# Changing a minibinder's side chains against a HicB-like antitoxin

The target is a bacterial protein containing a HicB-like antitoxin domain.

Target sequence: MPKYVYPAIFDPNEHGGYTVTFPDLPGCVTEGDTLDEALKMAAEAMALHLYGMEEDGDEIPVPSNPVEVKLPEDASPGAFVTLIQARTEPIRDETQNRAIKKTLTIPKWLNDAAEKEGINFSQVLQYALKEQLGFVDKHFFNRYMMD

Starting binder sequence: GIEELKKLFEKFKKAAKDPEKFQKYAKELVRLTRDVSVEDLEEFMEMVKDYAENSDDSEETKKYVKDNLYGILFLVLQKKRRQ

Predicted starting complex, target first:
Amino acid sequence: MPKYVYPAIFDPNEHGGYTVTFPDLPGCVTEGDTLDEALKMAAEAMALHLYGMEEDGDEIPVPSNPVEVKLPEDASPGAFVTLIQARTEPIRDETQNRAIKKTLTIPKWLNDAAEKEGINFSQVLQYALKEQLGFVDKHFFNRYMMD
Amino acid sequence: GIEELKKLFEKFKKAAKDPEKFQKYAKELVRLTRDVSVEDLEEFMEMVKDYAENSDDSEETKKYVKDNLYGILFLVLQKKRRQ
Repeated sequence: MPKYVYPAIFDPNEHGGYTVTFPDLPGCVTEGDTLDEALKMAAEAMALHLYGMEEDGDEIPVPSNPVEVKLPEDASPGAFVTLIQARTEPIRDETQNRAIKKTLTIPKWLNDAAEKEGINFSQVLQYALKEQLGFVDKHFFNRYMMD
Repeated sequence: GIEELKKLFEKFKKAAKDPEKFQKYAKELVRLTRDVSVEDLEEFMEMVKDYAENSDDSEETKKYVKDNLYGILFLVLQKKRRQ
């Protein structure tokens, strides 16, 4: 699975969370209100930024060695460097839109109820998988990034 | 609010090709959008999109704005909608 790993600077903000910047990706900036949220937002921001670079044919910067990353002069006390991992493959695969078949077994009562309601099994499965995987909403992304 | 975002946007245009200034302004942008409504942020994002598509500024400046601001604003908006 193709993955990117870049150092990020987590700088405490006045709201109990962190502002996240990437020394190698100057346009990639985000924040979270907790450490956990900041980690999630950092991975999402990095994935979207790198996806955009891939789509534009831009050169992908070589990641800095995290031990060589210097904190900015205006860094808050408690700022630190960590590594962020992200994948662009899920976004890219979705835009290429190659479908495959999956054979599944579900309880008969559930199948019968879903058929009576006219539920599209493929669409429900895709939605549930995207939620589990943490994918960005493609329609929303395309409206603001690709359209 | 929105007026502060517009002033900062003018600074981004002038900071094209200066990664240190851009990153400084990007951190300020993220901080300012914290207190901006979803509706105002959406209007600001449409303004940025319109600039990137229709402005008479150089293609280099317009690409710089597109490549670096859309992702930041998209995630800010996404975070606000989760809350």

All structures and effects on binding described here are a prediction model's estimates, and none has been measured.

## Mutant 1: E42K

The starting binder is our first template, the design that a mutant is built on and compared with. The change E42K reverses the charge of a residue in its helix 3 that only grazes target Y144.

Relative to the template, E42K is predicted to make this a far better binder. K42 has no lasting partner on the target, so direct contacts do not explain the gain. One possibility is that a positive charge better suits a binding site rich in acidic residues. This mutant becomes the template.

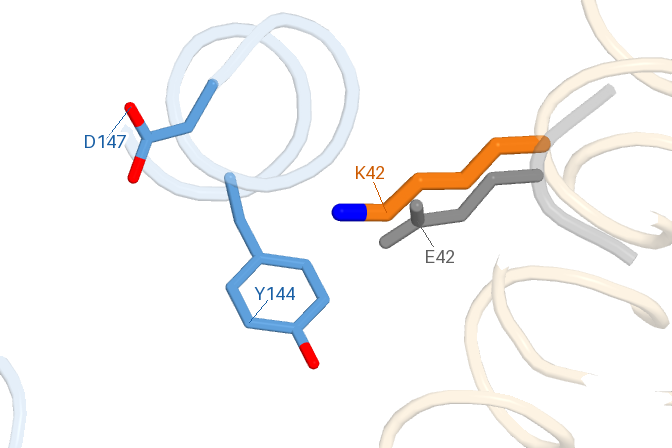
E42K near target Y144 and D147, with the old side chain in gray, the new one in orange and target residues in blue. Throughout, dashed lines are the polar contacts of just the one model drawn; the text goes by what most predictions agree on, which may be fewer bonds.

## Mutant 2: G71R

G71, in binder helix 4, has no side chain and scarcely reaches target L48. Here it becomes arginine.

Predicted binding after G71R is better than that of the template. R71 lies against target L48 and H49, and binder Y70 now meets target M145, although binder Q23 and K27 give up some contacts. The long arginine side chain probably covers surface that glycine leaves bare. The template now carries E42K and G71R.

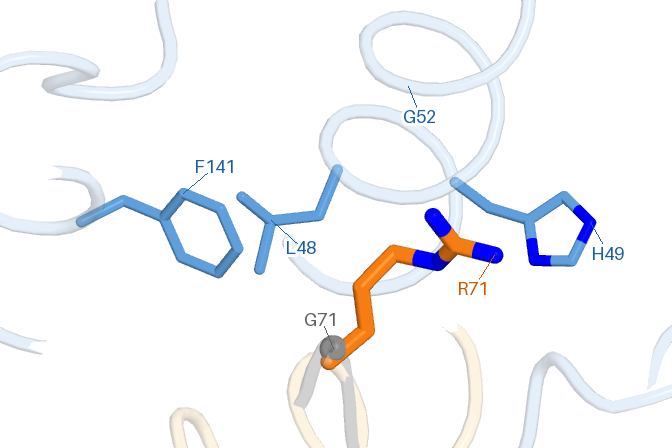
G71R with target L48, H49, G52 and F141.

## Mutant 3: R71N and F74S

Two helix 4 residues become smaller and polar without charge. In the template, R71 rests on target L48 and H49, and F74 sits against target L48, F140 and F141.

The pair is predicted to be detrimental to binding. N71 keeps L48 but loses H49, while S74 leaves L48 and F140 and touches target F141 and M145. Thinner coverage of this largely hydrophobic patch is a plausible cause, though the cost cannot be divided between the changes. Neither is kept.

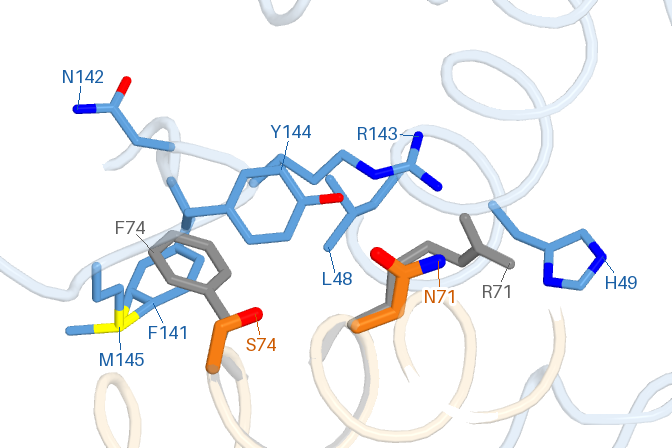
R71N and F74S with target residues including L48, H49, F141 and M145.

## Mutant 4: R34H

R34, in binder helix 2, leans on target H15, hydrogen-bonds to it and forms salt bridges with target E31 and D33.

Here R34H keeps predicted binding steady. H34 touches H15 and E31 and hydrogen-bonds to both acids. Elsewhere, binder K79 gains a salt bridge to E31, and binder K49 reaches target D147. These interactions may make up for the lost arginine salt bridges. The template stays as it is.

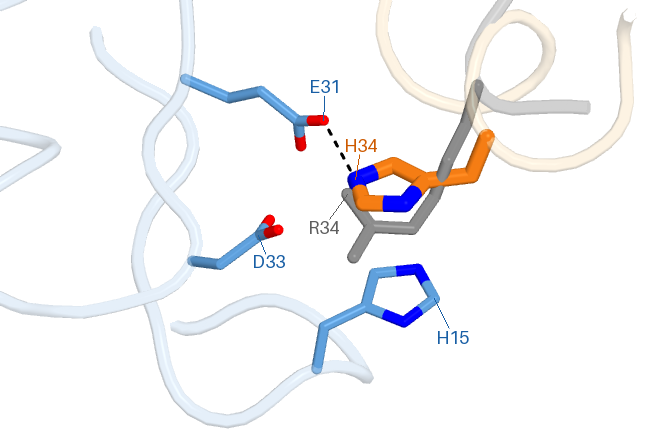
R34H with target H15, E31 and D33.

## Mutant 5: F74Y and K79R

F74Y adds a hydroxyl to the ring that contacts target L48, F140 and F141. K79R replaces a helix 4 lysine that runs along target E31, G32, E37 and M41 and pairs with target D33.

After both changes, the binder is expected to bind about as before. Y74 keeps L48 and F140 and trades F141 for target Y144. R79 forms salt bridges with E31, D33 and E37 and a hydrogen bond to the E31 backbone, while binder Q83 loses its hydrogen bond to D33. Both changes preserve the side chain's character, which may be why little shifts. Neither is adopted.

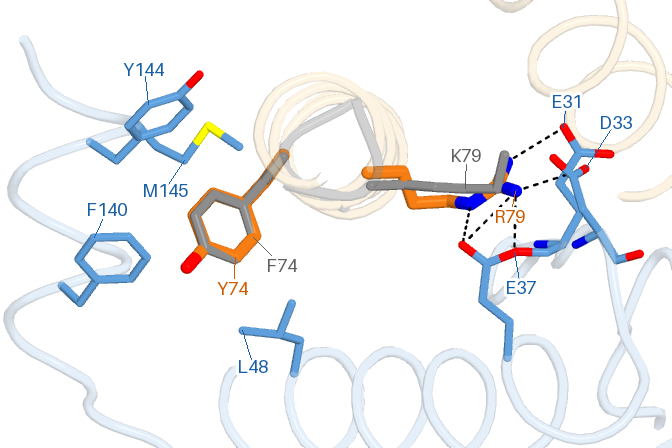
F74Y and K79R with target residues including E31, D33, E37, L48, F140 and Y144.

## Mutant 6: F12L and K79R

K79R again replaces the lysine beside target E31, D33 and E37. Its companion, F12L, alters a helix 1 residue that has no regular contact with the target.

Relative to the template, these changes yield an equivalent binder in the model. L12 also stays out of the interface, and R79 repeats its salt bridges. Binder K27 and N68 gain contacts, while binder V30 and Q83 lose some. Together with mutant 5, this suggests that extra salt bridges add little where lysine already supplies the charge. The template is unchanged.

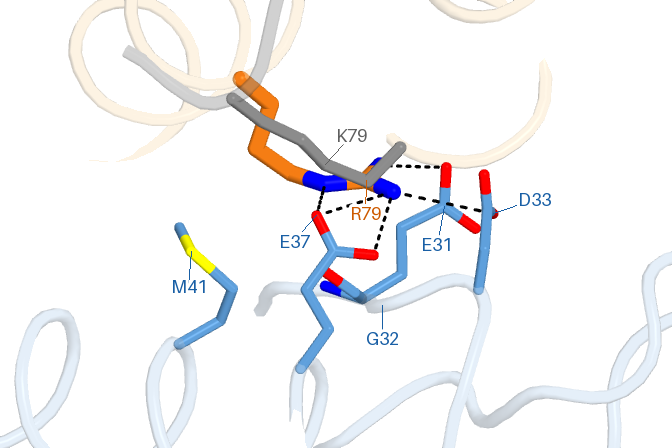
K79R with target E31, G32, D33, E37 and M41.

## Mutant 7: R34Q and R71Q

Glutamine replaces two binder arginines: R34, which engages target H15, E31 and D33, and R71, which covers target L48 and H49.

Computed binding after these changes is far worse than that of the template. Q34 hydrogen-bonds to H15 and E31 but cannot form salt bridges. Q71 touches target L48 and F141 and hydrogen-bonds to H49. Since both positions remain in contact, removing two positive charges near an acidic target may be the problem, though neither change is tested alone. Both are discarded.

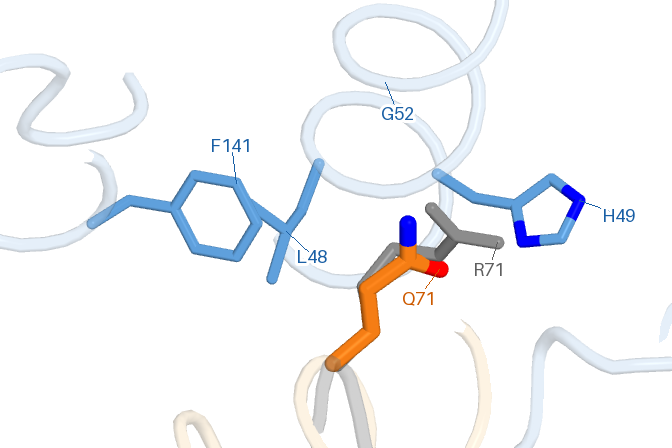
R71Q with target L48, H49, G52 and F141.

## Mutant 8: Q23H

Q23, in binder helix 2, rests against target T21. This change swaps its flexible amide side chain for one with a ring.

The model rates Q23H as detrimental to binding. H23 still touches T21, so the contacts offer no clear explanation. The ring may simply fit less comfortably here. The template keeps Q23.

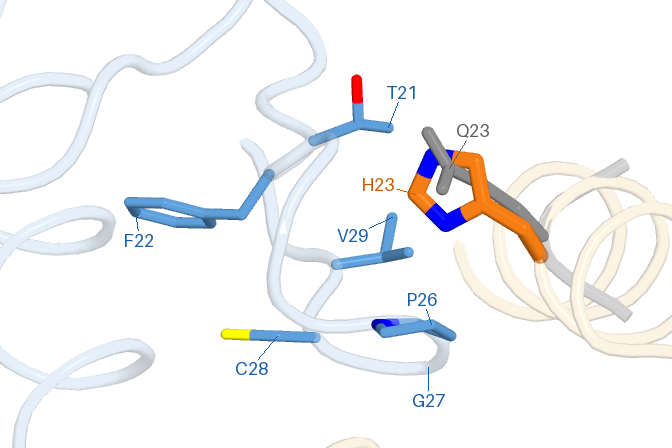
Q23H with target T21, F22 and P26 through V29.

## Mutant 9: K66R

K66, in binder helix 4, only brushes target M145. Arginine preserves its charge.

Here K66R leaves modelled binding about level. R66 settles on no target residue, as might be expected of a peripheral position where either basic side chain serves. The change is not carried forward.

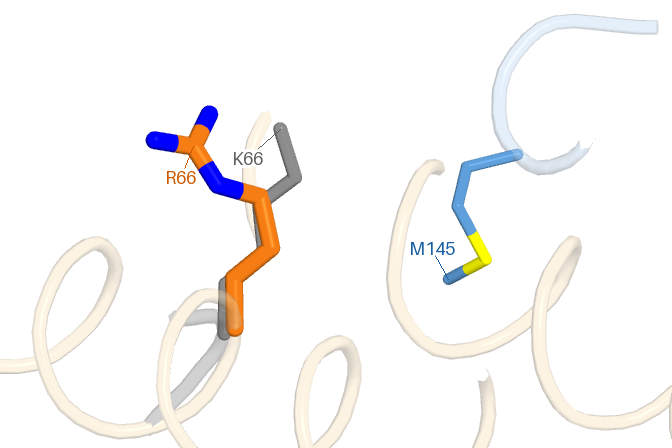
K66R near target M145.

## Mutant 10: L75A

L75, in binder helix 4, nestles among target M41, E44, A45 and L48. Alanine trims it to a methyl group.

After L75A, the binder is predicted to bind far more loosely. A75 makes only glancing contact with target T30 and M41. The leucine probably fills a hollow that alanine is too short to occupy. L75 stays in the template.

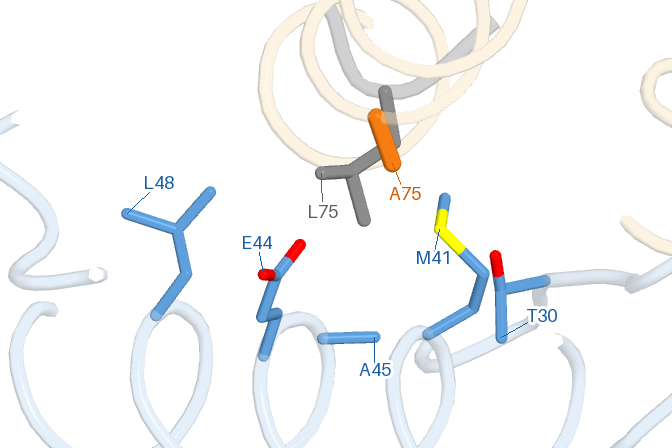
L75A with target T30, M41, E44, A45 and L48.

## Mutant 11: L75D

The same leucine, surrounded by target M41, E44, A45 and L48, now becomes aspartate, which is similarly branched but charged.

Relative to the template, L75D makes a far poorer binder in the prediction. D75 hydrogen-bonds to target T30 but sits near the negative charge of E44, and binder Q23 and K79 lose contacts. Both replacements for L75 give up its hydrophobic packing, the likely shared cause, and aspartate may add repulsion. The change is dropped.

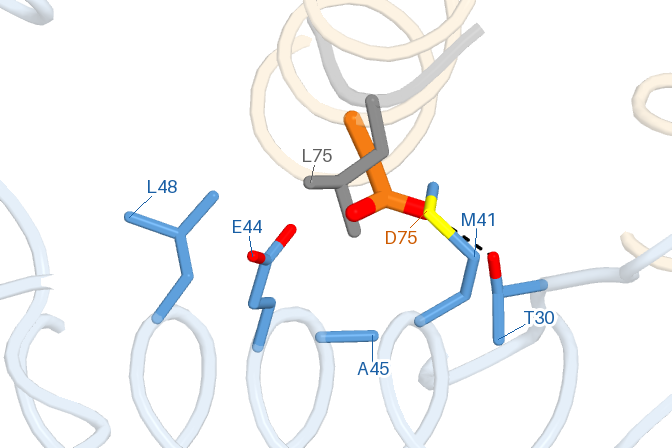
L75D with target T30, M41, E44, A45 and L48.

## Mutant 12: K66R and Y70I

Both changes lie in binder helix 4 near target M145, which K66 skims and Y70 presses against.

Predicted binding after K66R and Y70I is on par with that of the template. R66 now touches M145, and I70 contacts both M145 and target Y144. Position 70 appears not to need an aromatic ring, but the added contacts bring no clear benefit. The template is retained.

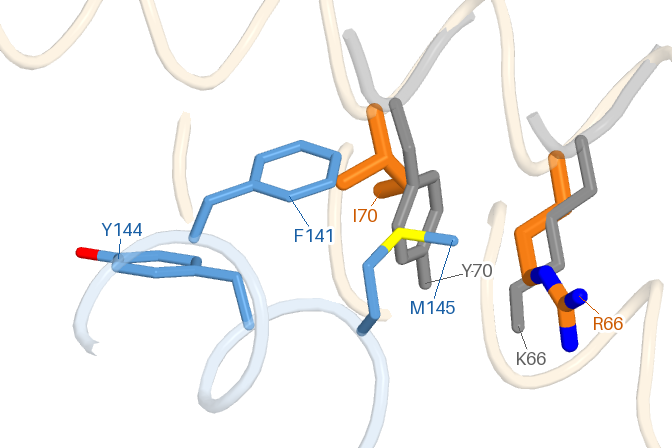
K66R and Y70I with target F141, Y144 and M145.

## Mutant 13: R81A

R81, near the end of binder helix 4, makes only faint contact with target F140 and Y144.

R81A is expected to be neutral for binding relative to the template. A81 does not engage the target, and the arginine apparently contributes little. Any value of positive charge therefore seems to depend on where it sits. The template keeps R81.

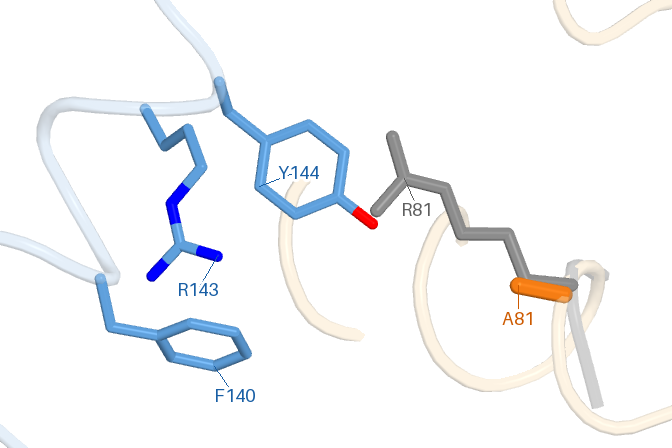
R81A with target F140, R143 and Y144.

## Mutant 14: R34H and Y70M

R34H again replaces the arginine facing target H15, E31 and D33. Y70M replaces the tyrosine lying on target M145.

Here the pair raises predicted binding. H34 hydrogen-bonds to H15 and D33 and rests against H15 and E31, while M70 keeps the M145 contact. R34H alone is neutral in mutant 4, which points to Y70M or to the combination. Flexible methionine may fit M145 more closely, though the contacts do not establish this. Both changes join E42K and G71R in the template.

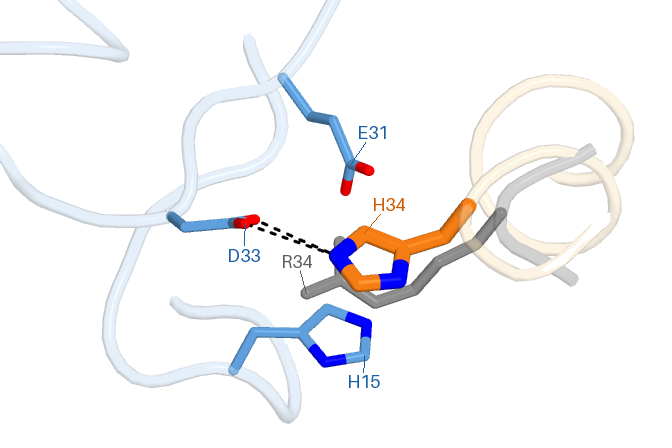
R34H with target H15, E31 and D33.

## Mutant 15: K79Y

In this template, binder K79 stretches along target E31, G32, E37 and M41 and forms salt bridges with target E31 and D33.

After K79Y, the binder is expected to bind much more loosely. Y79 retains only M41, and binder H34 shifts its hydrogen bonding from D33 to E31. Since the mutants carrying K79R hold steady, this acidic patch probably calls for a positive side chain. K79 is kept.

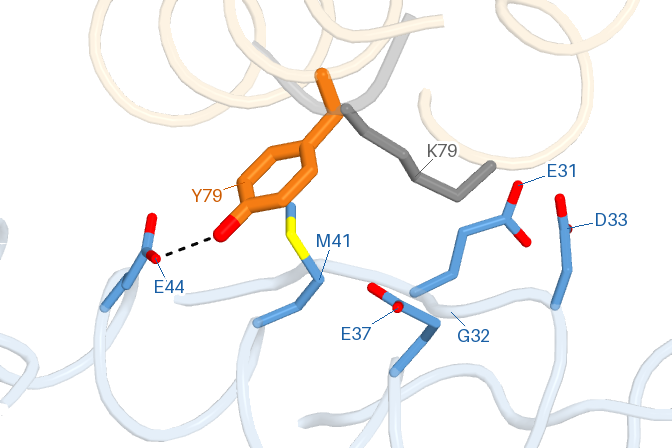
K79Y with target E31, G32, D33, E37, M41 and E44.

## Mutant 16: V30N

V30, in binder helix 2, lies against the target strand at V29, T30 and E31. Asparagine is of similar size but polar.

Relative to the template, V30N is computed to make a far poorer binder. N30 loses target V29. Binder H34 and K79 no longer nestle against E31, and binder Q23 loses its hydrogen bond to the backbone of target G27. Valine's nonpolar contact may seat this helix and its neighbours. The template keeps V30.

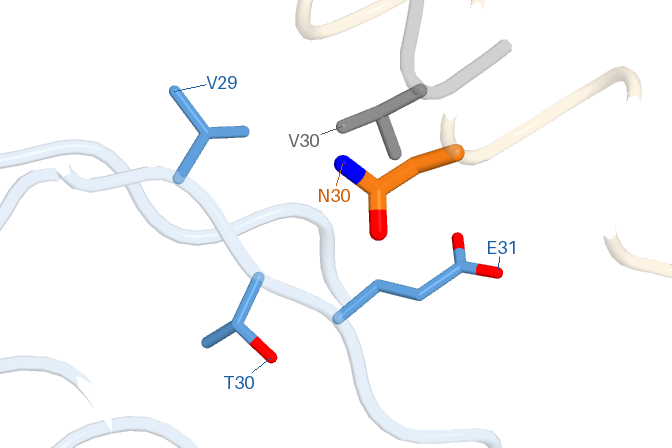
V30N with target V29, T30 and E31.

## Mutant 17: R82Y

R82, at the end of binder helix 4, forms salt bridges with target E44 and E131, while also lying near the positive target K40.

Modelled binding after R82Y is worse than that of the template. Y82 leans on target Y127 and binder Q78 gains a hydrogen bond to E44, but the arginine's salt bridges are gone. They probably outweigh any repulsion from K40. The change is not kept.

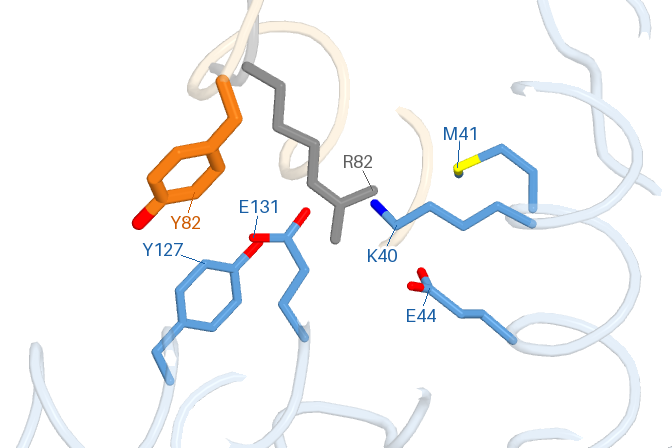
R82Y with target K40, M41, E44, Y127 and E131.

## The final design

The best design is mutant 14, which carries E42K, G71R, R34H and Y70M. It is predicted to bind far better than the starting binder, and its interface is modelled with confidence.

Final sequence: GIEELKKLFEKFKKAAKDPEKFQKYAKELVRLTHDVSVEDLKEFMEMVKDYAENSDDSEETKKYVKDNLMRILFLVLQKKRRQ

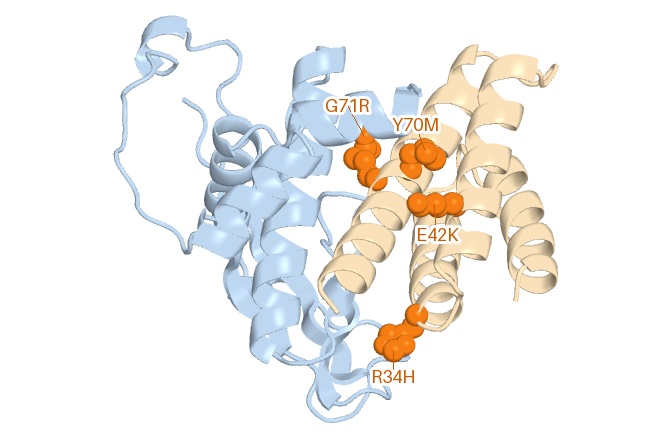
The final complex, with the target in pale blue, the binder in pale orange and the side chains changed by R34H, E42K, Y70M and G71R as orange spheres.

## What this target wants from a binder

The predictions favor nonpolar anchors on helices 2 and 4: V30 against target V29, and L75 among target M41, A45 and L48. Nearby, they favor arginine over glycine at binder position 71 to cover target L48 and H49. An aromatic ring at 74 and methionine at 70 suit the target's hydrophobic stretch from F140 to M145, although the evidence for both comes from paired changes.

Around these anchors, the predictions favor positive residues facing target acids, with binder position 79 beside E31 and D33 and position 82 beside E44 and E131. Lysine is strongly preferred to glutamate at 42, even without direct contact. Position 34 accepts arginine or histidine, and 66 and 81 tolerate the changes tried.

The predictions argue against shrinking L75, making either anchor polar, putting histidine at 23, or trading the charge at 79 or 82 for tyrosine. They also disfavor glutamine at both 34 and 71, and small polar residues at both 71 and 74.